# Fitting an antibody Fv to a phage KTSC domain protein

An antibody facing both exposed hydrophobic groups and charged ones must cover the former without leaving the latter stranded from water and without partners. This was the problem posed by a KTSC domain-containing protein from an unclassified Caudoviricetes phage. Its site combined aromatic side chains on β-strands, an acidic loop, the N-terminal segment and the end of a helix.

Target sequence: MALPGEMLKVTFPAKIYIASTMYEFSVELDYTFWEDGSYTTFQVRMLVPGWPESVFPLQFKESLLKDQNFKSQMTKHIQKVRHYELNGG

Starting Fv: VH: EVQLQQSGPELVKPGASVKMSCKASGYTFTDYFMHWVKQKPGQGLEWIGFILPKNNEAKYNEKFKGKATLTSDKSSSTAYMELSSLTSKDSAVYYCARSTLTSQTLDYWGQGTTLTVSS VL: DVLMTQTPLSLPVSLGDQASISCRSSQSLLYRKGYNLLEWYLQKPGQSPKLLIYKASNRFSGVPDRFSGSGSGTDFTLKISRVEAEDLGVYYCFQTNYSQLTFGGGTKLEIK

In silico complex, binder last:
């Protein structure tokens, strides 16, 4: 069982808009969680088959982590993983 | 042997900024968080924040947002803290301390950097 | 933020005495009925703090067994079974259960 402050990863399909077109990319998120239900994010990586992660500029990834729609998706998937782990699996 | 070597004492004027360093040795720098802790003369300890050197992401105590900026340089195994808009309230000893990626337990500490803000 | 209250503020002792230091938190530090995320540090005069105890009761490497930590939830105790001169200084508790990490105010162990 992971502890508060532990560095964790979650991978999920994220819906991301670029120039008004919705794309679904797999993303991998580095995060920690805390007893109060909050989490701290450290990094997002874009997992697009056939494309190196380096094609995604740091500024894009930074703005994605601040985007409310993406934040909602992160919260949903982090809470799902935490719920699964806390209830034995 | 794990060592955290901090930069020397600083004497600065109010309104200036200062950047202090914490050089790590004896372990893999990117496998640990680095924390910063403030101690005013004759007072207790106050957590400032931590940084993950692997990707240079930091989390701050809300009281220090806008005051402290944490960065790191993987190539030199060195963590940095910059303090801005200095006042006499910032006069303190500042420590770096590391934690593993599995907990925020501060297992090794630097020797401290004394900052004096004086007009 | 989690308030960490230590008592006493100052604990005068004679060498060889048993000492007991309390730390109380405003929120439970017991994570999921498993671990209490509470630590003890000692800052000797003129030195940086050093880790003594993690997860409430586990001694860090090299810490003498005269130091013991106990407690759960919101109430924690550090005991020193036989105080030596090298044990003098200020003891701090620290919590890592919540994202705004917080120290207790400190307890100074000093000679009578």
């Amino acid at each position: 069982m992971a502890l508060p402050g532990e560095m964790l990863k979650v991978t999920f399909p994220a819906k991301i808009y670029i120039a008004s077109t919705m794309y679904e990319f797999s993303v991998e998120l580095d995060y920690t969680f805390w007893e109060d239900g909050s989490y701290t994010t450290f990094q997002v990586r874009m997992l697009v088959p056939g494309w190196p992660e380096s094609v995604f500029p740091l500024q894009f990834k930074e703005s994605l982590l601040k985007d409310q729609n993406f934040k909602s998706q992160m919260t949903k998937h982090i809470q799902k993983v935490r719920h699964y782990e806390l209830n034995g699996g | 042997e794990v060592q955290l070597q901090q930069s020397g004492p600083e004497l600065v004027k109010p309104g200036a900024s200062v950047k202090m360093s914490c050089k790590a040795s004896g372990y893999t720098f990117t496998d640990y968080f680095m924390h910063w802790v403030k101690q005013k003369p004759g007072q207790g300890l106050e957590w400032i924040g931590f940084i993950l050197p692997k990707n240079n992401e930091a989390k701050y105590n809300e009281k220090f947002k806008g005051k402290a900026t944490l960065t790191s340089d993987k190539s030199s195994s060195t963590a940095y803290m910059e303090l801005s808009s200095l006042t006499s309230k910032d006069s303190a000893v500042y420590y770096c301390a590391r934690s593993t990626l599995t907990s925020q337990t501060l297992d090794y500490w630097g020797q401290g950097t004394t900052l004096t803000v004086s007009s | 933020d989690v308030l960490m209250t230590q008592t006493p503020l100052s604990l005068p002792v004679s060498l060889g005495d048993q000492a007991s230091i309390s730390c109380r938190s405003s929120q439970s530090l017991l994570y999921r009925k498993g671990y209490n995320l509470l630590e003890w540090y000692l800052q000797k005069p003129g030195q940086s703090p050093k880790l003594l105890i993690y997860k409430a009761s586990n001694r860090f490497s090299g810490v003498p067994d005269r130091f013991s930590g106990s407690g759960s939830g919101t109430d924690f105790t550090l005991k020193i079974s036989r105080v030596e001169a090298e044990d003098l200084g200020v003891y701090y508790c620290f919590q890592t259960n919540y994202s705004q990490l917080t120290f207790g105010g400190g307890t100074k162990l000093e000679i009578k």

Residues are numbered sequentially along each chain, not by an antibody convention. All structures and effects on binding are a model's predictions rather than measurements. Each variant was compared with the parent sequence, meaning the best design up to that point.

## Heavy-chain Phe33 to Tyr and Lys59 to Arg

The first variant changed heavy-chain Phe33 to Tyr and Lys59 to Arg, and ranked worse. In the parent sequence, these residues of CDR-H1 and CDR-H2 rested against target Phe42 and Thr40, respectively. Although both changes were conservative, the variant could not be placed reliably on the target, and neither could be blamed alone.

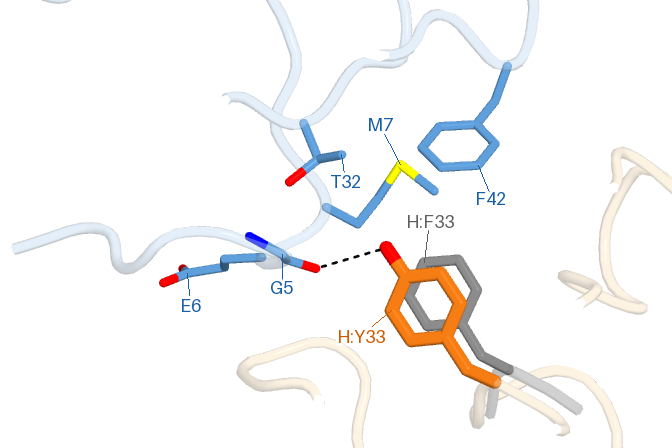
Heavy-chain Phe33 to Tyr near target Met7 and Phe42, with the old side chain gray, the new one orange and target residues blue. Dashes in these pictures mark polar contacts in a single prediction; the text follows the consensus of the predictions, so the two can differ.

## Light-chain Asn97 to Lys

Changing light-chain Asn97 to Lys was computed to be unfavorable. In CDR-L3, the asparagine had lain against target Glu35, joined to it by a hydrogen bond between backbones. Lysine offered a complementary charge, but the modelled binding mode became uncertain. Perhaps the longer side chain did not fit this close approach.

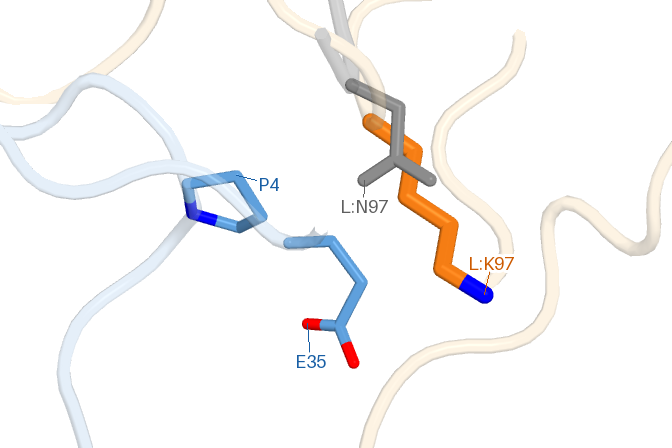
Light-chain Asn97 to Lys beside target Pro4 and Glu35.

## Heavy-chain Leu101 to Asp

Heavy-chain Leu101 to Asp was predicted to be damaging. This CDR-H3 leucine had made both a backbone hydrogen bond and a packing contact with target Met7. No dependable arrangement emerged for the variant, plausibly because a carboxylate is costly to desolvate against methionine.

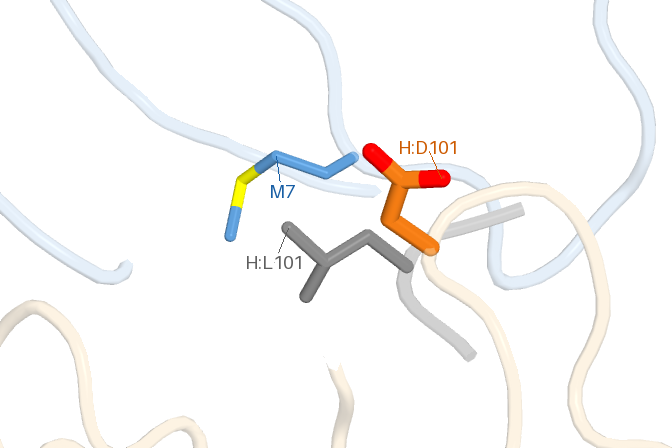
Heavy-chain Leu101 to Asp beside target Met7.

## Light-chain Leu37 to Ile

The change of light-chain Leu37 to Ile, in CDR-L1, was predicted to be neutral. Either isomer supplied a hydrophobic surface for target Pro4. Elsewhere, contacts with target Leu3 and Glu6 appeared and one with Met1 disappeared. The parent sequence kept leucine.

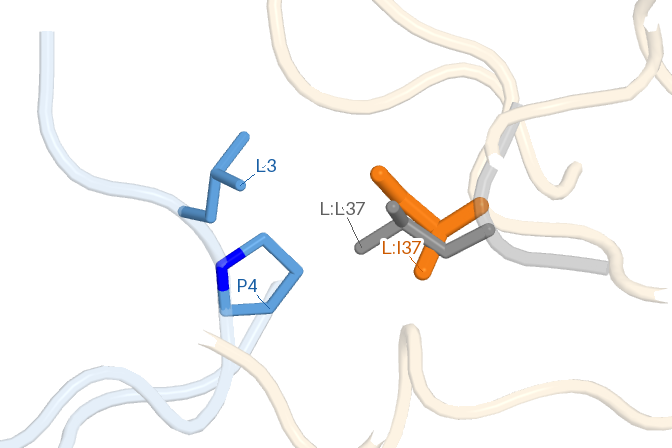
Light-chain Leu37 to Ile beside target Leu3 and Pro4.

## Heavy-chain Phe33 to Arg and Leu52 to Asn

With heavy-chain Phe33 changed to Arg and Leu52 to Asn, the design ranked worse. Both original residues had touched target Phe42, and the leucine, in CDR-H2, also reached Met7. The variant's position on the target was unresolved. Removing so much nonpolar cover was a likely cause, though the two effects could not be separated.

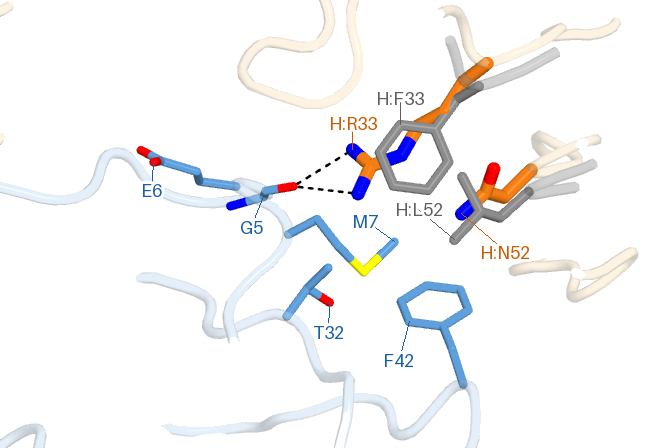
Heavy-chain Phe33 to Arg and Leu52 to Asn near target Met7 and Phe42.

## Heavy-chain Asp31 to Lys

Heavy-chain Asp31 to Lys left the ranking about the same. Neither side chain at this CDR-H1 position engaged the target consistently, which presumably explained why a charge reversal mattered so little. It was not retained.

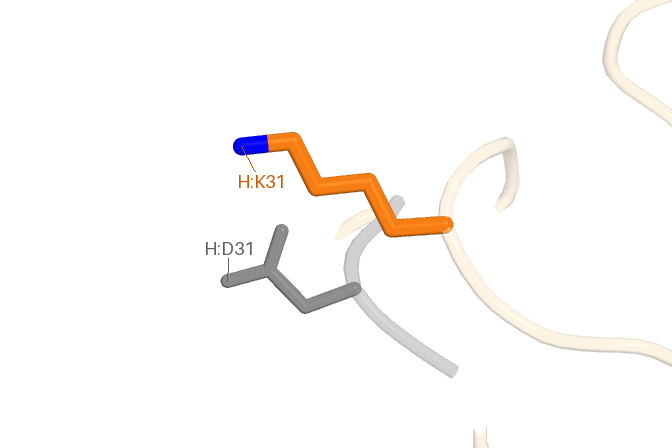
Heavy-chain Asp31 to Lys, with no target residue near enough to draw.

## Light-chain Arg32 to Ile and Tyr98 to Lys

Together, light-chain Arg32 to Ile and Tyr98 to Lys were predicted to be tolerated, without a gain. In CDR-L1, isoleucine preserved the arginine's contacts with target Met1 and Leu86. In CDR-L3, lysine formed a salt bridge with target Glu35 but gave up the tyrosine's contact with Asp36. Exposed salt bridges often yield little, because water already solvates both charges. Neither change was kept.

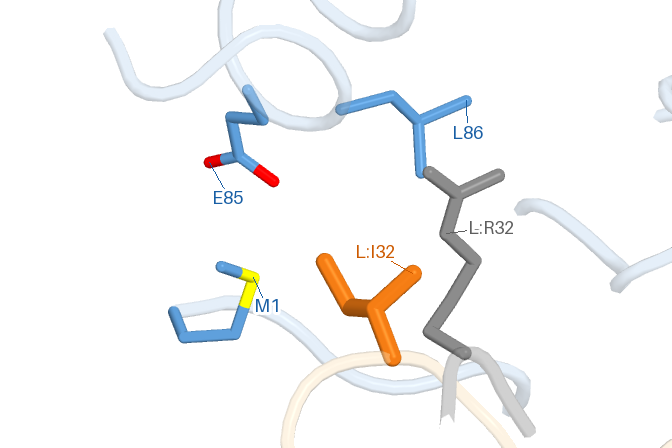
Light-chain Arg32 to Ile near target Met1, Glu85 and Leu86.

## Light-chain Arg32 to Asn

The modelled interaction got stronger when light-chain Arg32 was changed to Asn. The smaller, neutral residue touched the same target residues, Met1 and Leu86, so the contacts did not explain the gain. This variant became the parent sequence.

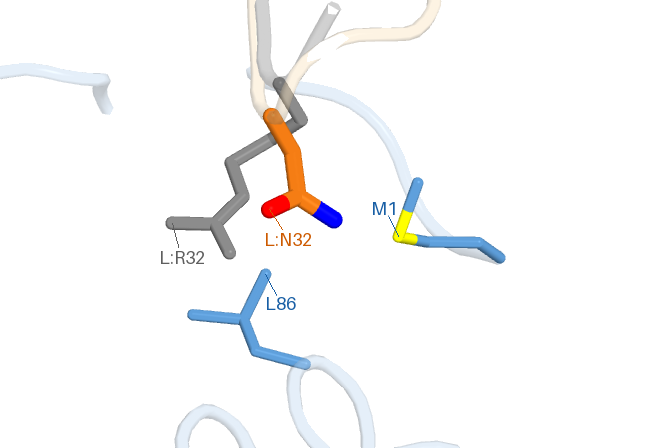
Light-chain Arg32 to Asn beside target Met1 and Leu86.

## Heavy-chain Asn55 to Tyr

Heavy-chain Asn55 to Tyr ranked far better. The CDR-H2 asparagine had touched target Phe42 and hydrogen-bonded to its backbone. Tyrosine traded that bond for one to target Asp30 and spread across Asp30, Phe42 and Gln43. A broad ring tipped with a hydroxyl seemed well suited to a strand surface where aromatic and polar groups meet. Across the interface, light-chain Ser99 also gained hydrogen bonds to target Asp36. The change was carried forward.

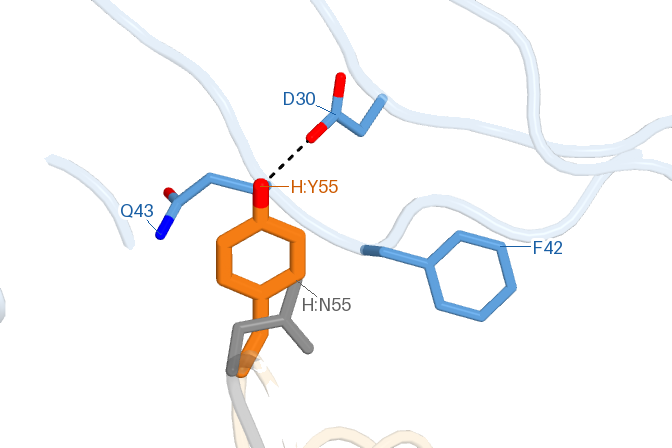
Heavy-chain Asn55 to Tyr beside target Asp30, Phe42 and Gln43.

## Heavy-chain Phe50 to Asp

Replacing heavy-chain Phe50 with Asp was predicted to be strongly deleterious. The CDR-H2 ring had contacted both target Trp34 and Phe42, whereas aspartate made no lasting contact. The bonds from light-chain Ser99 to target Asp36 vanished too. A short, charged side chain probably left the target's aromatic pair poorly covered.

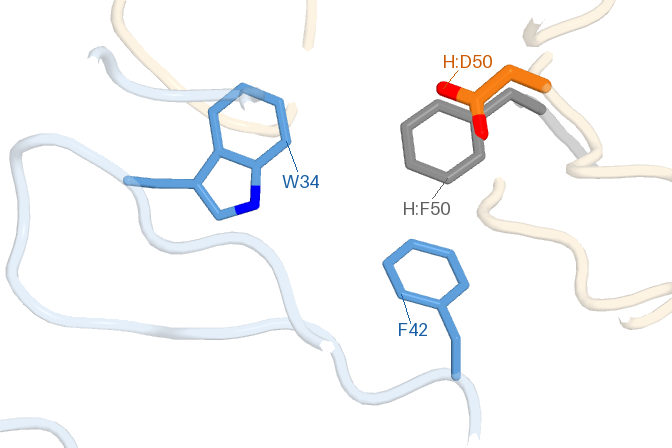
Heavy-chain Phe50 to Asp near target Trp34 and Phe42.

## Heavy-chain Leu101 to Ile and light-chain Ser99 to Glu

Combining heavy-chain Leu101 to Ile with light-chain Ser99 to Glu made the modelled interaction much weaker. Isoleucine retained the backbone bond and packing with target Met7. Glutamate, in CDR-L3, stayed against target Trp34 but exchanged the serine's bonds to Asp36 for one to Thr40. Heavy-chain Lys59 and Gln104 also lost touch with target Trp34. An added negative charge near the acidic loop was the likelier cause, although it was not tested alone.

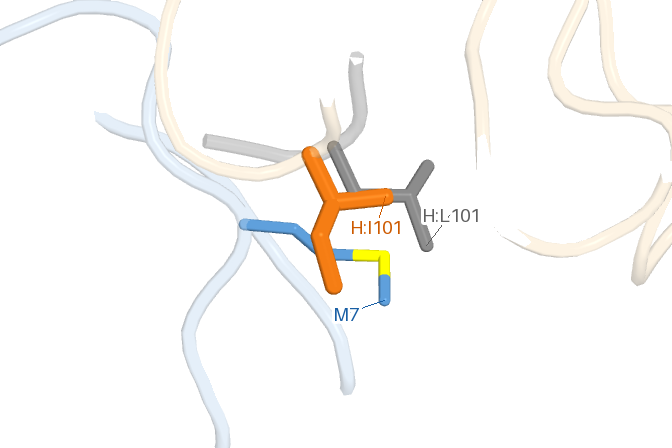
Heavy-chain Leu101 to Ile beside target Met7.

## Light-chain Tyr31 to Leu and Tyr35 to Arg

Two CDR-L1 changes, light-chain Tyr31 to Leu and Tyr35 to Arg, were computed to be favorable. Leucine kept the contacts with target Pro4 and Glu35 while giving up Met1, Leu3 and Phe33. Arginine remained against target Leu3 and replaced the tyrosine's packing against Met1 with a hydrogen bond to its backbone.

Nearby, light-chain Asn32 bonded to the backbone of target Glu85, light-chain Asn97 gained a further bond to target Glu35, and light-chain Leu37 reached target Leu3. The loop may have settled into a better polar fit without its bulky rings. Both changes entered the parent sequence, with the credit undivided.

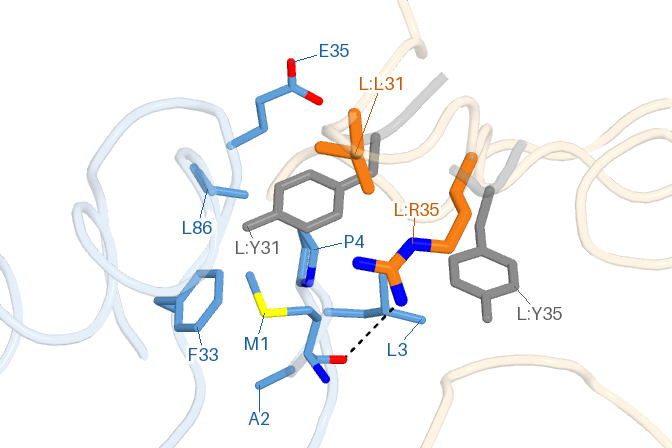
Light-chain Tyr31 to Leu and Tyr35 to Arg near target Met1, Leu3, Pro4 and Glu35.

## Heavy-chain Tyr55 to Ala and light-chain Lys55 to Asp

The variant carrying heavy-chain Tyr55 to Ala and light-chain Lys55 to Asp ranked far worse. In the parent sequence, the tyrosine now hydrogen-bonded to both target Asp30 and Arg45. Alanine lost these bonds, though it still touched target Phe42 and Gln43. The CDR-L2 lysine had only grazed target Leu3, and aspartate made no persistent contact. The light-chain contacts just gained by Asn32, Leu37 and Asn97 also disappeared. Given its earlier benefit, losing the tyrosine probably mattered, but the aspartate may have contributed.

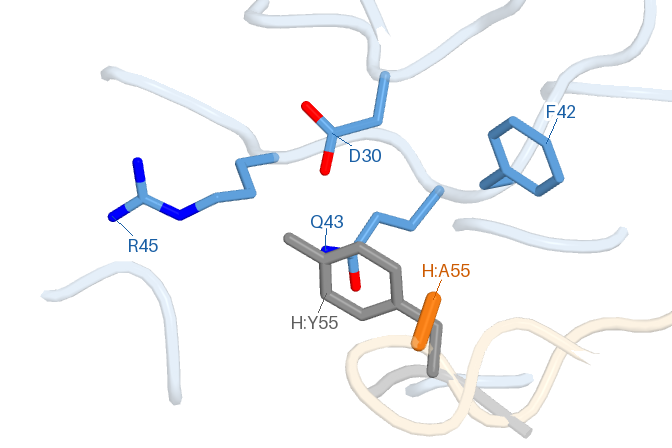
Heavy-chain Tyr55 to Ala near target Asp30, Phe42, Gln43 and Arg45.

## Heavy-chain Thr102 to Val and light-chain Ser99 to Tyr

Heavy-chain Thr102 to Val, paired with light-chain Ser99 to Tyr, was predicted to be highly damaging. The CDR-H3 position stayed marginal, with valine brushing target Leu3 as well as Glu6. Tyrosine lay against target Trp34 and Thr40 but lost the serine's bonds to Asp36, while heavy-chain Lys59 shifted away from target Trp34. Both replacements of the serine had thus broken the same bonds, suggesting a need for a small hydroxyl side chain, though each came with a second change.

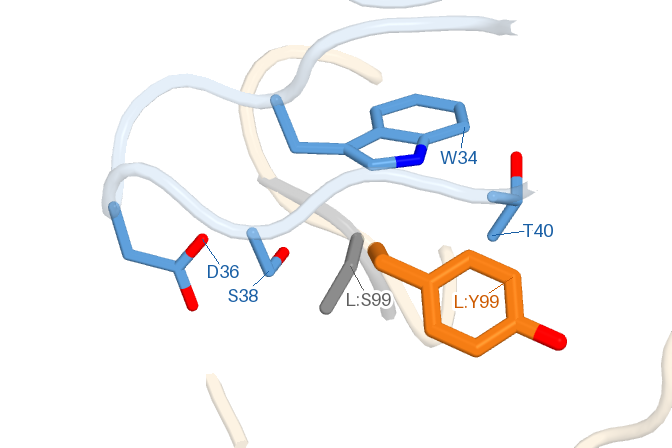
Light-chain Ser99 to Tyr near target Trp34, Asp36, Ser38 and Thr40.

## Heavy-chain Glu57 to Asp

Shortening heavy-chain Glu57 to Asp was computed to be very unfavorable. The CDR-H2 glutamate had rested against target Phe42, while aspartate only skimmed Thr41 and Phe42. Since the charge was unchanged, the extra methylene probably provided the reach needed for packing, although the penalty was large for so small a difference in contact.

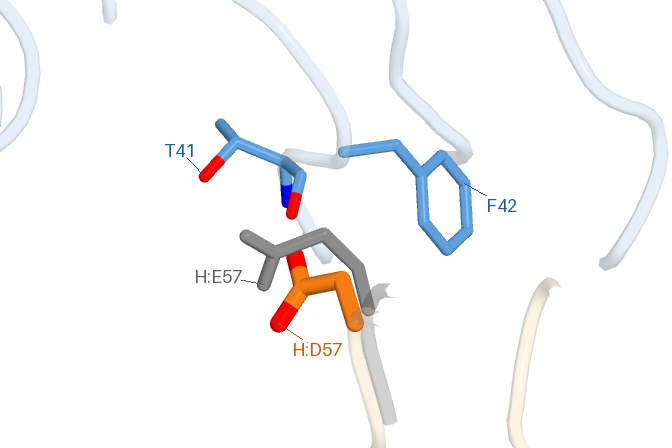
Heavy-chain Glu57 to Asp beside target Thr41 and Phe42.

## Heavy-chain Ser103 to Asn

Heavy-chain Ser103 to Asn was predicted to be neutral. The CDR-H3 serine had no regular partner, and asparagine came only fleetingly near target Gly5 and Glu6, apparently too little to matter. Serine stayed.

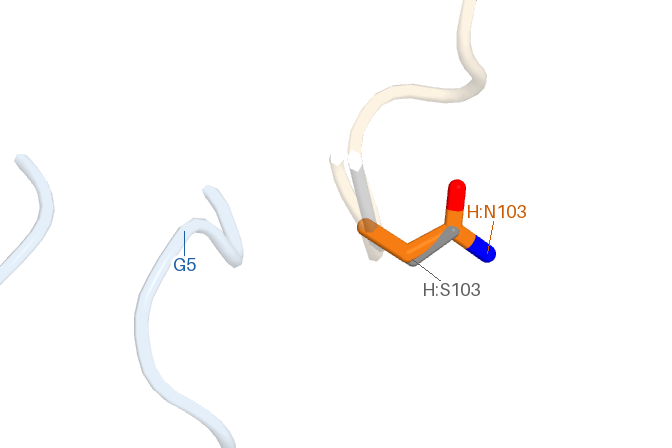
Heavy-chain Ser103 to Asn near target Gly5.

## Heavy-chain Phe50 to Tyr and Leu52 to Met

The modelled interaction got weaker with heavy-chain Phe50 changed to Tyr and Leu52 to Met. Tyrosine still touched target Trp34 and Phe42, and methionine added Met7 to the leucine's contact with Phe42. Heavy-chain Lys59, however, lost target Trp34. The contacts gave no clear explanation, though burying an unpaired hydroxyl was one possible cost.

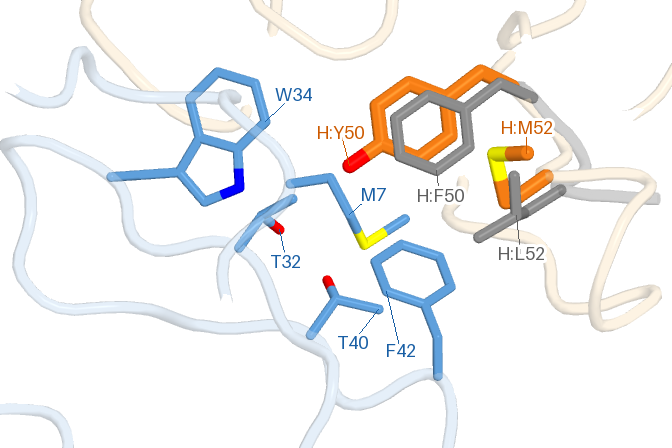
Heavy-chain Phe50 to Tyr and Leu52 to Met near target Met7, Trp34 and Phe42.

## The resulting design

The best design carried heavy-chain Asn55 to Tyr together with light-chain Tyr31 to Leu, Arg32 to Asn and Tyr35 to Arg. It ranked far better than the starting Fv, and its interface was predicted with confidence.

Final Fv: VH: EVQLQQSGPELVKPGASVKMSCKASGYTFTDYFMHWVKQKPGQGLEWIGFILPKYNEAKYNEKFKGKATLTSDKSSSTAYMELSSLTSKDSAVYYCARSTLTSQTLDYWGQGTTLTVSS VL: DVLMTQTPLSLPVSLGDQASISCRSSQSLLLNKGRNLLEWYLQKPGQSPKLLIYKASNRFSGVPDRFSGSGSGTDFTLKISRVEAEDLGVYYCFQTNYSQLTFGGGTKLEIK

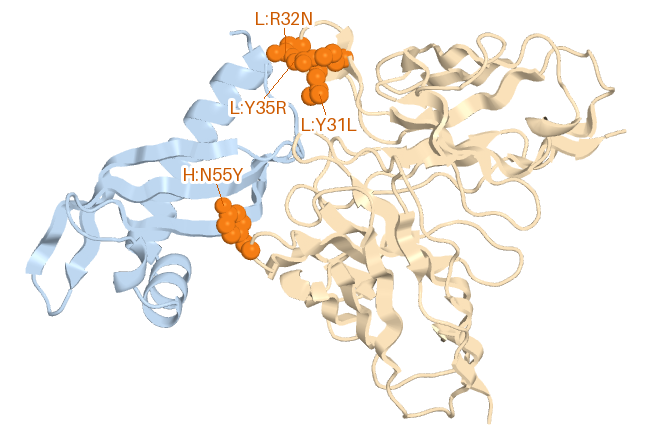
The final complex, with the target pale blue, the binder pale orange and side chains that differ from the start as orange spheres.

## What this target wants from a binder

The predictions favored nonpolar cover over target Trp34, Phe42 and Met7, supplied by heavy-chain Phe33, Phe50, Leu52 and Leu101. Beside this core, they favored the longer glutamate at heavy-chain position 57 and a tyrosine at heavy-chain position 55 that reached target Asp30 and Arg45.

At the target's acidic loop, they favored compact, neutral hydrogen-bonding residues: light-chain Asn97 for Glu35 and, less certainly, Ser99 for Asp36. Around the target's N-terminus and helix end, they favored light-chain Asn32, the Leu31 and Arg35 pair, and an aliphatic residue at position 37.

The predictions argued against placing charge in the nonpolar core, enlarging light-chain Asn97 or Ser99, and assuming that a conservative change would be harmless. Changes at peripheral positions, such as heavy-chain 31 and 103, offered no computed gain.